Antibody mutations against the sensory transduction protein LytR

The target, LytR from Eubacteriales, possibly a single domain of it: MRKLAVQINNNYAFINPQNIILITRKDRKSVIYSVSKTYSVNESLGRLEQLLDNVSFFRCHKGYIVNVEMVAEFTPYGNKTYLVTLMNTNETALITIDKAKEFRQKYCLE

The starting antibody Fv, with each chain numbered sequentially: VH: EVQLQQSGAELVKPGASVKLSCTASGFIFTNYVMHWVKQRPEQGLEWIGRIQPKYGLTKYDPKFQGKATITADTSSNSAYLQLSSLTSEDTAVYYCSRSVNYATIDYWGQGTLVTVSA VL: DIQMTQSPSSLSASLGGKVTITCKASQDISIHLAWYQHKPGKGPRLLIHYAKILGPGIPSRFSGSGSGRDYSFSISNLEPEDIATYYCLQSKDLLTFGGGTKLEIK

Here is the predicted structure of the unmutated complex.
């Protein structure tokens, strides 16, 4: 499995994508939540989206990329959005109604 | 049917150790986080800690570090709570429970009474 | 450490009535709040998670609300089966239970 290379300040870290749960933005940095560790990296969500495969990772919201295998539940939460709960973390994401339909069409047995 | 079957009541002496078990059935054990929760007589619930069996990762409430050790065995779909250096304050019912994430505990075992008595 | 202050510690109400229980967190827990029912001899039962979302199979006479540090839980149309102790649980950072509320029906 190819590793994700990211820049943390002036250094590089190499992350196994299988361990990534979700990626979001915080304080002008992308925050990668993995099973055991959290990374605050220089790359944008858009750049990380390009680097990650689009079968295993899904840009579910302008502010979130999720590992599809870690998605547990979509719950109605706000106006035209769902709360996304994820395995092995207390972190959550958001998904728009249109992206939730896309997710179901691409990844779910229906 | 989801079940969390806990081991039977324990009567133990101060200073000893005890190991409680919780065996899961009706779900894929490695997809869930397992928790242990303490309830002293006529008192509320206290979270002890959790284990992610797939990864072997644990987390404890600071009050239980050094007291509690949580382990899991994926071949037997079981989680364990070991309590060391027992005192009367360890007399309680101990629950195992599960969640798919760290937040939503949706199933609980029946509880195991541990009595610490000289 | 996030501390949870649950009120009241006990209450008594009539069948068919409504009760409200509150929990206050020592810091913002961003809706990471659940409510549990606990009866003697059984493990607790999930009623509500993420402050307001009903658990599976939970009737709508149970409800929850709140955000930030302040959360409340209500039972309407009280039934005899509702005699129990109720707990809130924060899951923002580690897990912390409220002190519990013992409900009796007179």
């Amino acid at each position: 499995m190819r590793k994700l290379a990211v820049q943390i300040n002036n250094n590089y870290a190499f992350i196994n994508p299988q361990n990534i749960i979700l990626i979001t933005r915080k304080d002008r940095k992308s925050v990668i939540y993995s099973v055991s560790k959290t990374y605050s990296v220089n790359e944008s969500l858009g750049r990380l989206e390009q680097l990650l495969d689009n079968v295993s990772f899904f840009r579910c919201h302008k502010g979130y990329i999720v590992n599809v295998e870690m998605v547990a539940e979509f719950t109605p939460y706000g106006n035209k959005t769902y709360l996304v709960t994820l395995m092995n973390t207390n972190e959550t994401a958001l998904i728009t109604i249109d992206k939730a339909k896309e997710f179901r069409q691409k990844y779910c047995l229906e | 049917e989801v079940q969390l079957q806990q081991s039977g009541a324990e009567l133990v002496k101060p200073g000893a150790s005890v190991k409680l078990s919780c065996t899961a059935s009706g779900f894929i054990f490695t997809n869930y986080v397992m928790h242990w929760v303490k309830q002293r007589p006529e008192q509320g619930l206290e979270w002890i800690g959790r284990i992610q069996p797939k990864y072997g990762l644990t987390k404890y409430d600071p009050k239980f570090q050094g007291k509690a050790t949580i382990t899991a065995d994926t071949s037997s779909n079981s989680a364990y709570l070991q309590l060391s250096s027992l005192t009367s304050e360890d007399t309680a019912v101990y629950y195992c429970s599960r969640s798919v994430n760290y937040a939503t505990i949706d199933y609980w075992g029946q509880g195991t009474l541990v009595t610490v008595s000289a | 450490d996030i501390q949870m202050t649950q009120s009241p510690s006990s209450l008594s109400a009539s069948l068919g009535g409504k009760v409200t229980i509150t929990c206050k967190a020592s810091q913002d827990i961003s809706i990471h709040l659940a409510w549990y029912q606990h009866k003697p001899g059984k493990g607790p039962r999930l009623l509500i998670h993420y402050a307001k979302i009903l658990g599976p199979g939970i009737p709508s006479r149970f409800s929850g609300s709140g955000s930030g540090r302040d959360y409340s839980f209500s039972i309407s149309n009280l039934e005899p089966e509702d005699i129990a102790t109720y707990y809130c649980l924060q899951s923002k950072d580690l897990l912390t239970f409220g002190g519990g509320t013992k409900l009796e029906i007179k």

Every structure and binding outcome here is a prediction drawn from a modelled interface, not a measurement.

Round 1. Heavy-chain Tyr55 rests against target Val35, and the backbone of light-chain Ser91 hydrogen-bonds to target Asn90. How do heavy-chain Tyr55Met and light-chain Ser91Arg alter predicted recognition of the target?

Result: Recognition worsens, and the starting design remains the current lead. The model cannot place this antibody reliably. Losing the ring or crowding in a long arginine could each be responsible.

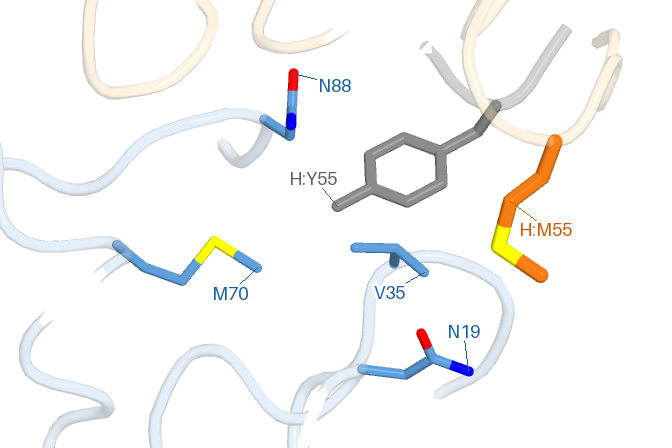
Heavy-chain Tyr55Met with target Asn19, Val35, Met70 and Asn88; close-ups show the old side chain in gray, the new in orange and target residues in blue. Throughout, dashed lines are the polar contacts of just the one model drawn; the text follows the consensus of the predictions, so the two can differ.

Round 2. Light-chain Tyr50, in CDR-L2, lies against target Leu83, Thr85 and Thr92. What happens to predicted binding with Tyr50Ser?

Result: Binding gets weaker, so the mutation is dropped. No dependable binding arrangement emerges. Serine keeps a hydroxyl but is probably too short to cover the surface beneath the ring.

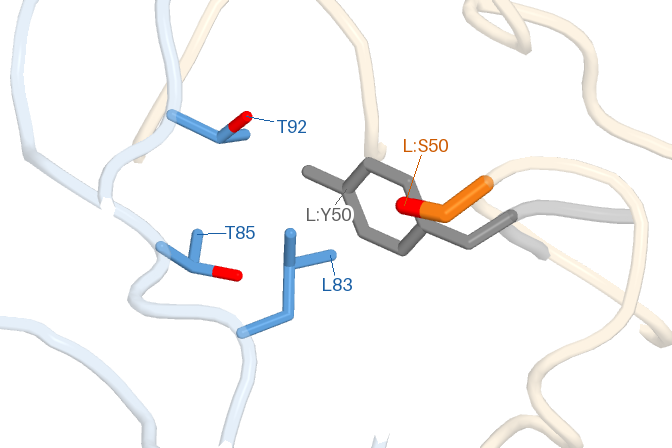
Light-chain Tyr50Ser with target Leu83, Thr85 and Thr92.

Round 3. Light-chain Ser91, in CDR-L3, reaches target Asn90 through its backbone. How would Ser91Tyr change the modelled interaction?

Result: It would weaken it, and serine stays. The antibody's placement is again uncertain. Both bulky replacements here appear in weaker designs, suggesting that the position has little room.

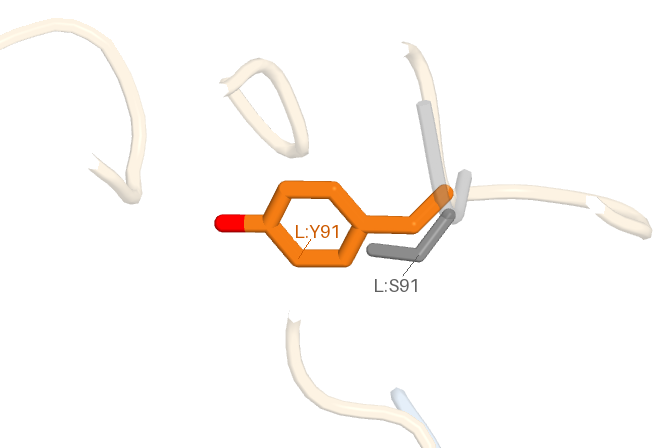
Light-chain Ser91Tyr, with no target residue close enough to draw.

Round 4. Heavy-chain Pro53 has no lasting target contact. Heavy-chain Tyr102, in CDR-H3, lies along the target's Asn88–Thr89–Asn90 loop, hydrogen-bonding to the backbones of Asn88 and Thr89. Do Pro53Val and Tyr102Leu make the predicted association less stable?

Result: No, it becomes far more stable, and this design is now the current lead. Leu102 covers the same loop, with a backbone hydrogen bond to Asn90, while Val53 makes no steady contact. Heavy-chain Tyr55 gains target Asn88, although heavy-chain Leu57 loses Val35 and Ser36, and light-chain His32 loses its bond to Asn90. A smaller residue at 102 may seat the loop better, or removing proline may relax CDR-H2.

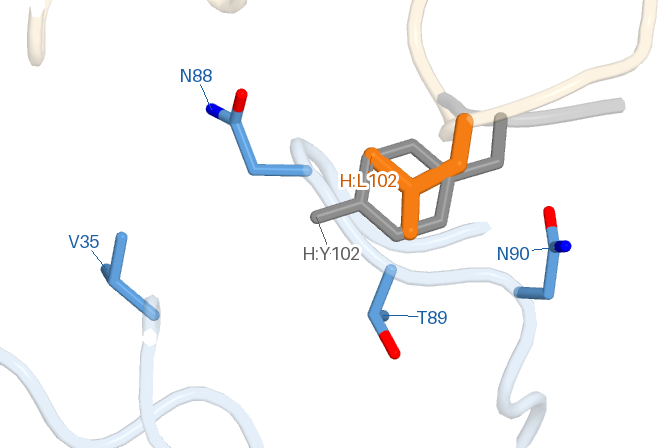
Heavy-chain Tyr102Leu with target Val35, Asn88, Thr89 and Asn90.

Round 5. Heavy-chain Asn31, in CDR-H1, touches target Met87, and heavy-chain Leu102 covers target Asn88 to Asn90. True or false: Asn31Arg with Leu102Tyr would cost some predicted binding.

Result: True, binding is lost, and the pair is discarded. Arg31 only grazes Met87, and Tyr102 returns to its backbone pairing with Thr89. Despite some added packing elsewhere, heavy-chain Gln52 and Tyr55 both lose target Asn88, perhaps because the ring shifts the fit around that loop.

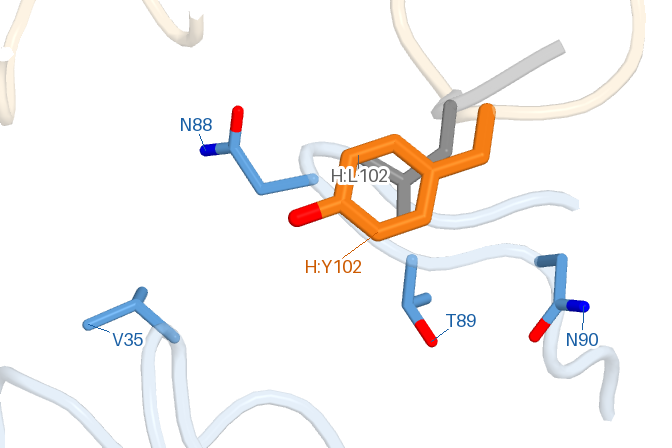
Heavy-chain Leu102Tyr with target Val35, Asn88, Thr89 and Asn90.

Round 6. Heavy-chain Asn31 still sits against target Met87. How does Asn31Arg alone alter predicted recognition?

Result: Recognition is essentially unchanged, and the current lead stands. Arginine just brushes Met87, so this contact seems to matter little. That points to Leu102Tyr as the liability in round 5.

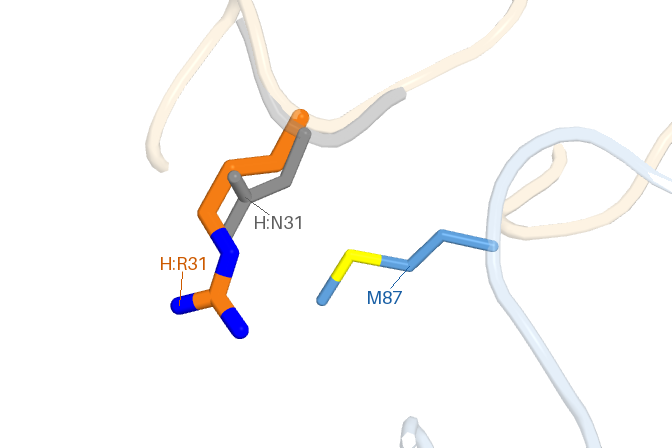
Heavy-chain Asn31Arg with target Met87.

Round 7. Heavy-chain Val100 touches target Ala72 and pairs backbone to backbone with Asn88, while heavy-chain Asn31 meets target Met87. What happens to predicted binding with Asn31Arg and Val100Ile?

Result: It improves, and both mutations enter the current lead. Ile100 keeps the old contacts and reaches Met87, against which Arg31 also settles. Since Asn31Arg alone was neutral, isoleucine's extra carbon probably supplies the gain by filling out the nonpolar patch.

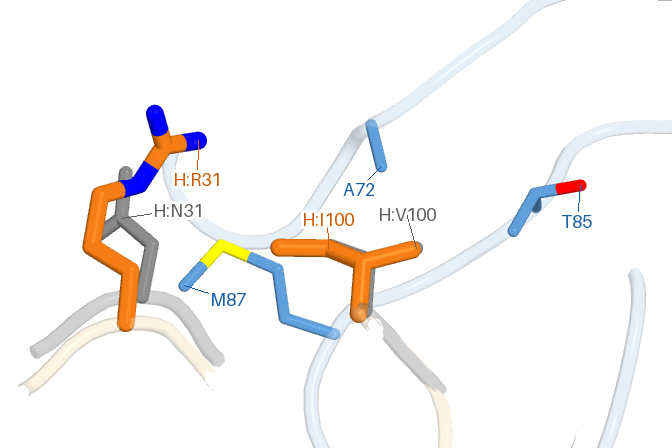
Heavy-chain Val100Ile and Asn31Arg with target Ala72, Thr85 and Met87.

Round 8. Heavy-chain Asn101 contacts target Thr85. Light-chain Tyr50 hydrogen-bonds to that threonine and covers target Leu83 and Thr92. How would heavy-chain Asn101Asp and light-chain Tyr50Phe change the modelled interaction?

Result: They likely wouldn't change it much, and neither is kept. Asp101 only skims Thr85 through Thr89, and light-chain Ile31 loses target Tyr77. Phe50 gives up the hydrogen bond but retains Leu83 and Thr92, suggesting that the ring matters more than its hydroxyl.

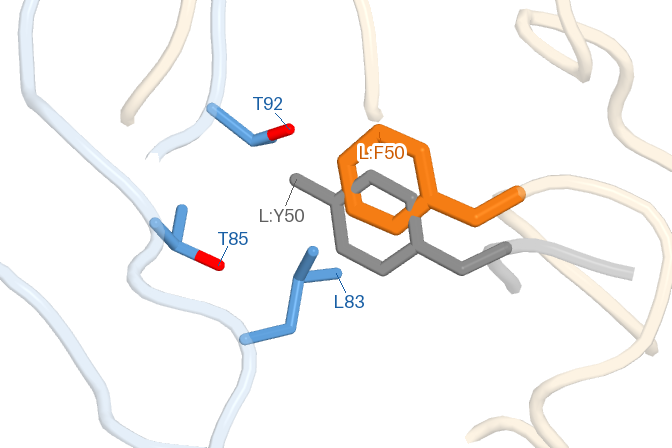
Light-chain Tyr50Phe with target Leu83, Thr85 and Thr92.

Round 9. Heavy-chain Tyr55 touches target Val35 and Asn88, and heavy-chain Leu102 lines target Asn88 to Asn90, pairing with Thr89's backbone. Do Tyr55Lys and Leu102Arg make the predicted association less stable?

Result: Yes, much less stable, and both are rejected. The model finds no trustworthy placement. Long, positively charged side chains may be costly to bury against these uncharged residues, though this round cannot apportion the loss.

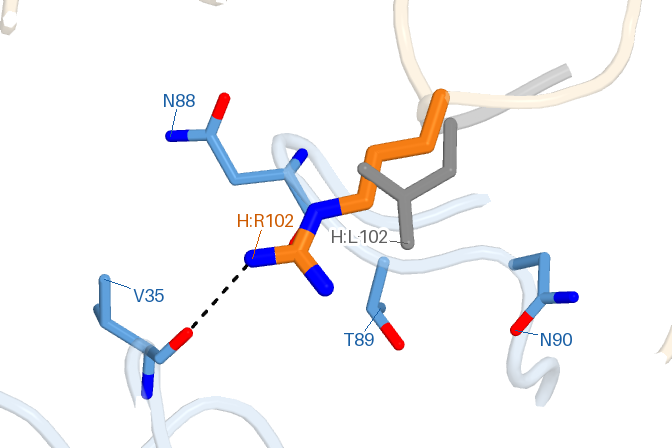
Heavy-chain Leu102Arg with target Val35, Asn88, Thr89 and Asn90.

Round 10. Light-chain Tyr50 covers target Leu83 and Thr92 and bonds to Thr85, while light-chain Lys52 scarcely reaches target Tyr77. True or false: Tyr50Trp with Lys52Met would cost some predicted binding.

Result: False; binding is retained at about the same level, and the current lead stays. Trp50 keeps Leu83 and Thr92 without the Thr85 bond, Met52 leans on Tyr77, and light-chain His32 regains its bond to Asn90's backbone. Position 50 appears to accept different aromatic rings.

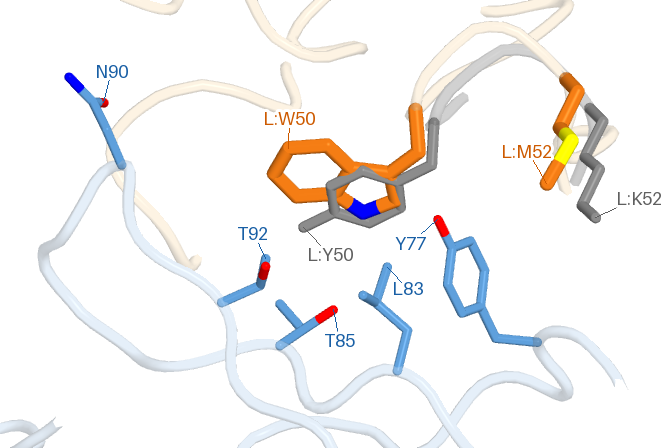
Light-chain Tyr50Trp and Lys52Met with target Tyr77, Leu83, Thr85, Asn90 and Thr92.

Round 11. Heavy-chain Tyr55, in CDR-H2, lies against target Val35 and Asn88. How does Tyr55Lys alone alter predicted recognition?

Result: Recognition worsens sharply, so tyrosine stays. Lys55 touches Val35 but not Asn88, and heavy-chain Gln52 loses its hydrogen bond to Asn88. A flexible chain probably cannot replace the ring's broad, rigid face, which also fits methionine in round 1. This mutation could explain round 9 by itself, leaving the effect of Leu102Arg unknown.

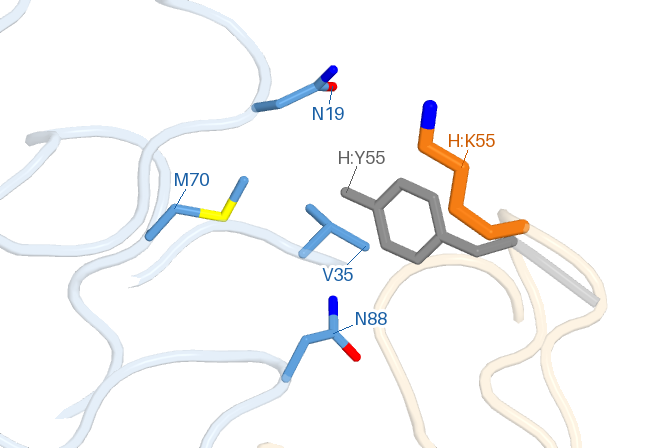
Heavy-chain Tyr55Lys with target Asn19, Val35, Met70 and Asn88.

Round 12. Light-chain Leu94, in CDR-L3, has no persistent target contact. What happens to predicted binding with Leu94Gly?

Result: Nothing really; it is roughly unchanged, and the mutation is not adopted. Glycine makes no lasting contact either, so this side chain seems dispensable for recognition.

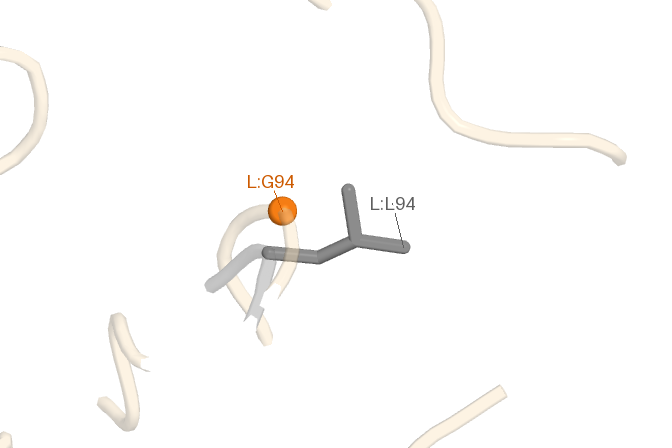
Light-chain Leu94Gly, with no target residue close enough to draw.

Round 13. Light-chain Ala51, in CDR-L2, does not steadily touch the target. How would Ala51Val change the modelled interaction?

Result: It would strengthen it, and this becomes the current lead. Val51 also stays off the target, but light-chain Ile31 gains contact with target Leu83. The effect is presumably indirect, with the larger side chain nudging neighbouring CDR-L1 into place.

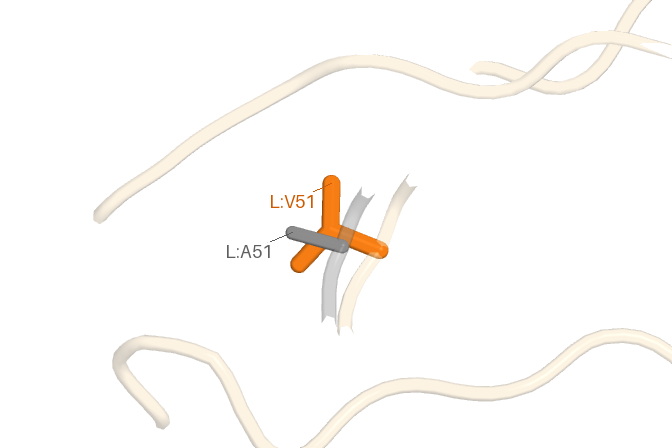
Light-chain Ala51Val, with no target residue close enough to draw.

Round 14. Light-chain Ile31 now rests on target Leu83. Does Ile31Val make the predicted association less stable?

Result: Yes, it becomes less stable, and isoleucine is retained. Val31 touches target Tyr77 instead of Leu83. One carbon shorter, it probably cannot maintain the hydrophobic contact gained in round 13.

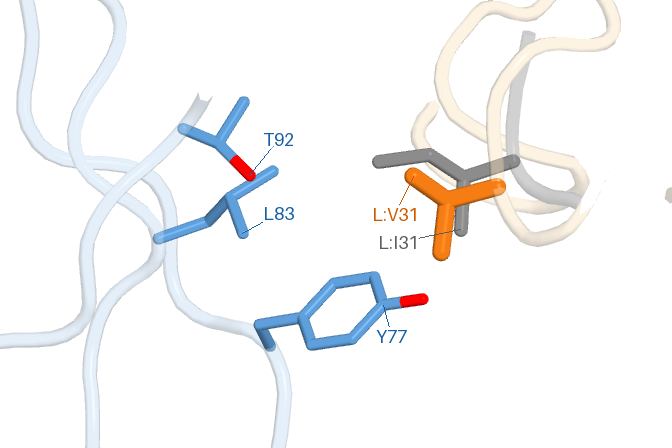
Light-chain Ile31Val with target Tyr77, Leu83 and Thr92.

Round 15. Heavy-chain Leu57 only grazes target Val35 and Ser36, and heavy-chain Asn101 contacts target Thr85. True or false: Leu57Ile with Asn101Ser would cost some predicted binding.

Result: False; binding holds about level, and the current lead is unchanged. Ile57 is as marginal as leucine, and Ser101 lightly brushes Thr85, Leu86, Asn88 and Thr89. Together with round 8, this suggests that position 101 tolerates various small polar residues.

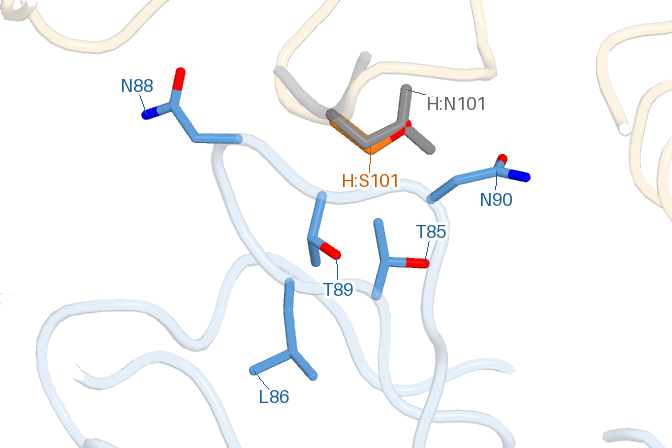
Heavy-chain Asn101Ser with target Thr85, Leu86, Asn88, Thr89 and Asn90.

Round 16. Heavy-chain Leu57 faintly touches target Val35 and Ser36, while light-chain Tyr50 engages target Leu83, Thr85 and Thr92. How do heavy-chain Leu57Pro and light-chain Tyr50Ser alter predicted recognition?

Result: Recognition worsens greatly, and both are dropped. Ser50 has no steady contact, Pro57 just skims Ser36, and heavy-chain Asn101 loses Thr85. A new backbone bond from heavy-chain Ala103 to target Asn90 does not compensate. Round 2 implicates the missing ring, though proline may add to the loss.

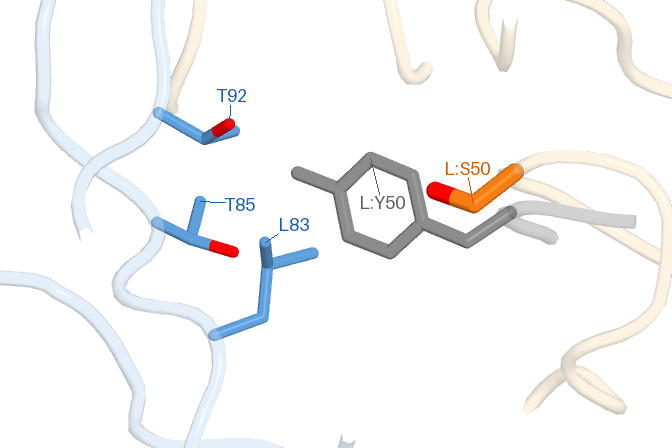
Light-chain Tyr50Ser with target Leu83, Thr85 and Thr92.

Round 17. Heavy-chain Ile100 covers target Ala72 and Met87, and heavy-chain Leu102 touches target Asn88 and Thr89. Their backbones pair with Asn88 and Thr89 respectively. What happens to predicted binding with Ile100Val and Leu102Thr?

Result: Binding gets weaker, and the current lead stands. Both backbone pairings survive, and Thr102 and light-chain Lys92 gain hydrogen bonds to target Asn90. However, Val100 and heavy-chain Arg31 both lose Met87. This mirrors round 7 and suggests that packing on Met87 matters, although threonine's own effect is not isolated.

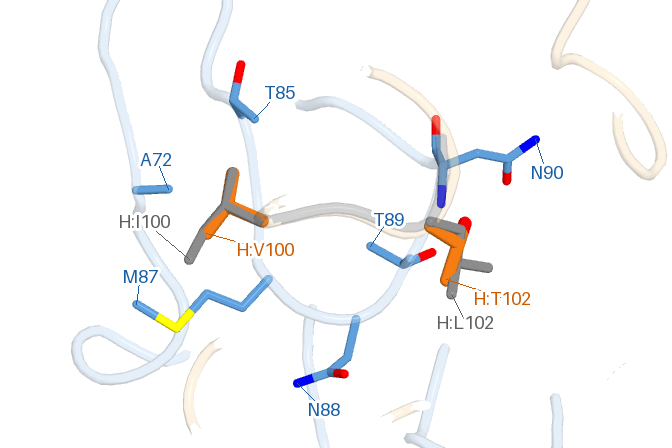
Heavy-chain Ile100Val and Leu102Thr with target Ala72, Thr85, Met87, Asn88, Thr89 and Asn90.

Round 18. Heavy-chain Leu102 touches target Asn88 and pairs with Thr89, while the light-chain framework residue His49 hardly reaches target Glu73. How would heavy-chain Leu102Ala and light-chain His49Tyr change the modelled interaction?

Result: They would strengthen it, and both join the current lead. Tyr49 hydrogen-bonds to Glu73, plausibly thanks to its longer reach. Ala102 keeps the Thr89 backbone pairing and contacts Thr89 and Asn90, so this position seems not to need bulk. Heavy-chain Leu57 gains Ser36, while heavy-chain Gln52 and Tyr55 lose Asn88, showing that those Asn88 contacts are not indispensable. Neither mutation can be credited alone.

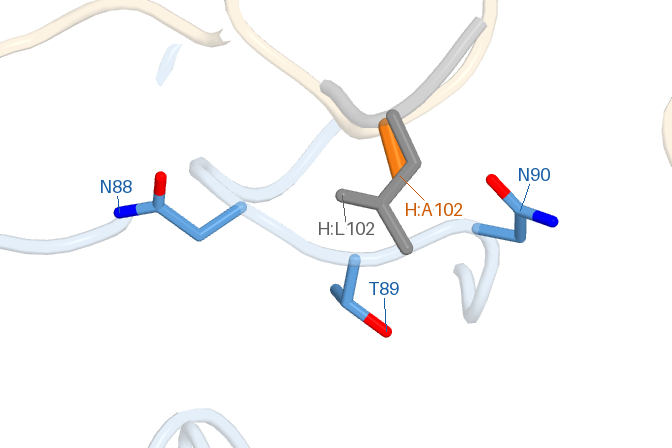
Heavy-chain Leu102Ala with target Asn88, Thr89 and Asn90.

The round 18 design is the best overall, with a confidently modelled interface and far better predicted binding than the start. It carries heavy-chain Asn31Arg, Pro53Val, Val100Ile and Tyr102Ala, and light-chain His49Tyr and Ala51Val.

Its sequence: VH: EVQLQQSGAELVKPGASVKLSCTASGFIFTRYVMHWVKQRPEQGLEWIGRIQVKYGLTKYDPKFQGKATITADTSSNSAYLQLSSLTSEDTAVYYCSRSINAATIDYWGQGTLVTVSA VL: DIQMTQSPSSLSASLGGKVTITCKASQDISIHLAWYQHKPGKGPRLLIYYVKILGPGIPSRFSGSGSGRDYSFSISNLEPEDIATYYCLQSKDLLTFGGGTKLEIK

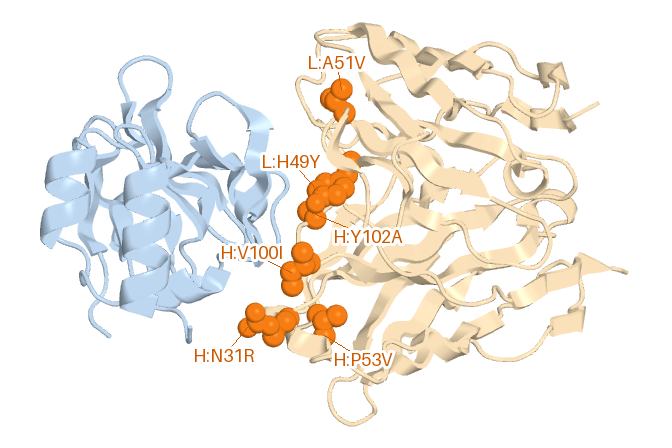
The final complex, with the target pale blue, the binder pale orange and side chains that differ from the start as orange spheres.

The predictions favor a binder whose CDR-H3 pairs its backbone with target Asn88 and Thr89. On the heavy chain, they favor isoleucine at 100 to span target Ala72 and Met87, a nonpolar residue smaller than tyrosine at 102, and tyrosine at 55 against target Val35. On the light chain, they favor an aromatic ring at 50 over target Leu83 and Thr92, isoleucine at 31 against Leu83 with valine at 51 in apparent support, and serine at 91, whose backbone bonds to target Asn90. Light-chain Tyr49 reaching target Glu73 and heavy-chain Val53 belong to improved designs, but neither was tested alone.

Heavy-chain 31 and 101 and light-chain 94 look tolerant. The predictions argue against lysine at heavy-chain 55, a return to tyrosine at heavy-chain 102, bulk at light-chain 91, and shortening the side chains at heavy-chain 100 or light-chain 31 and 50.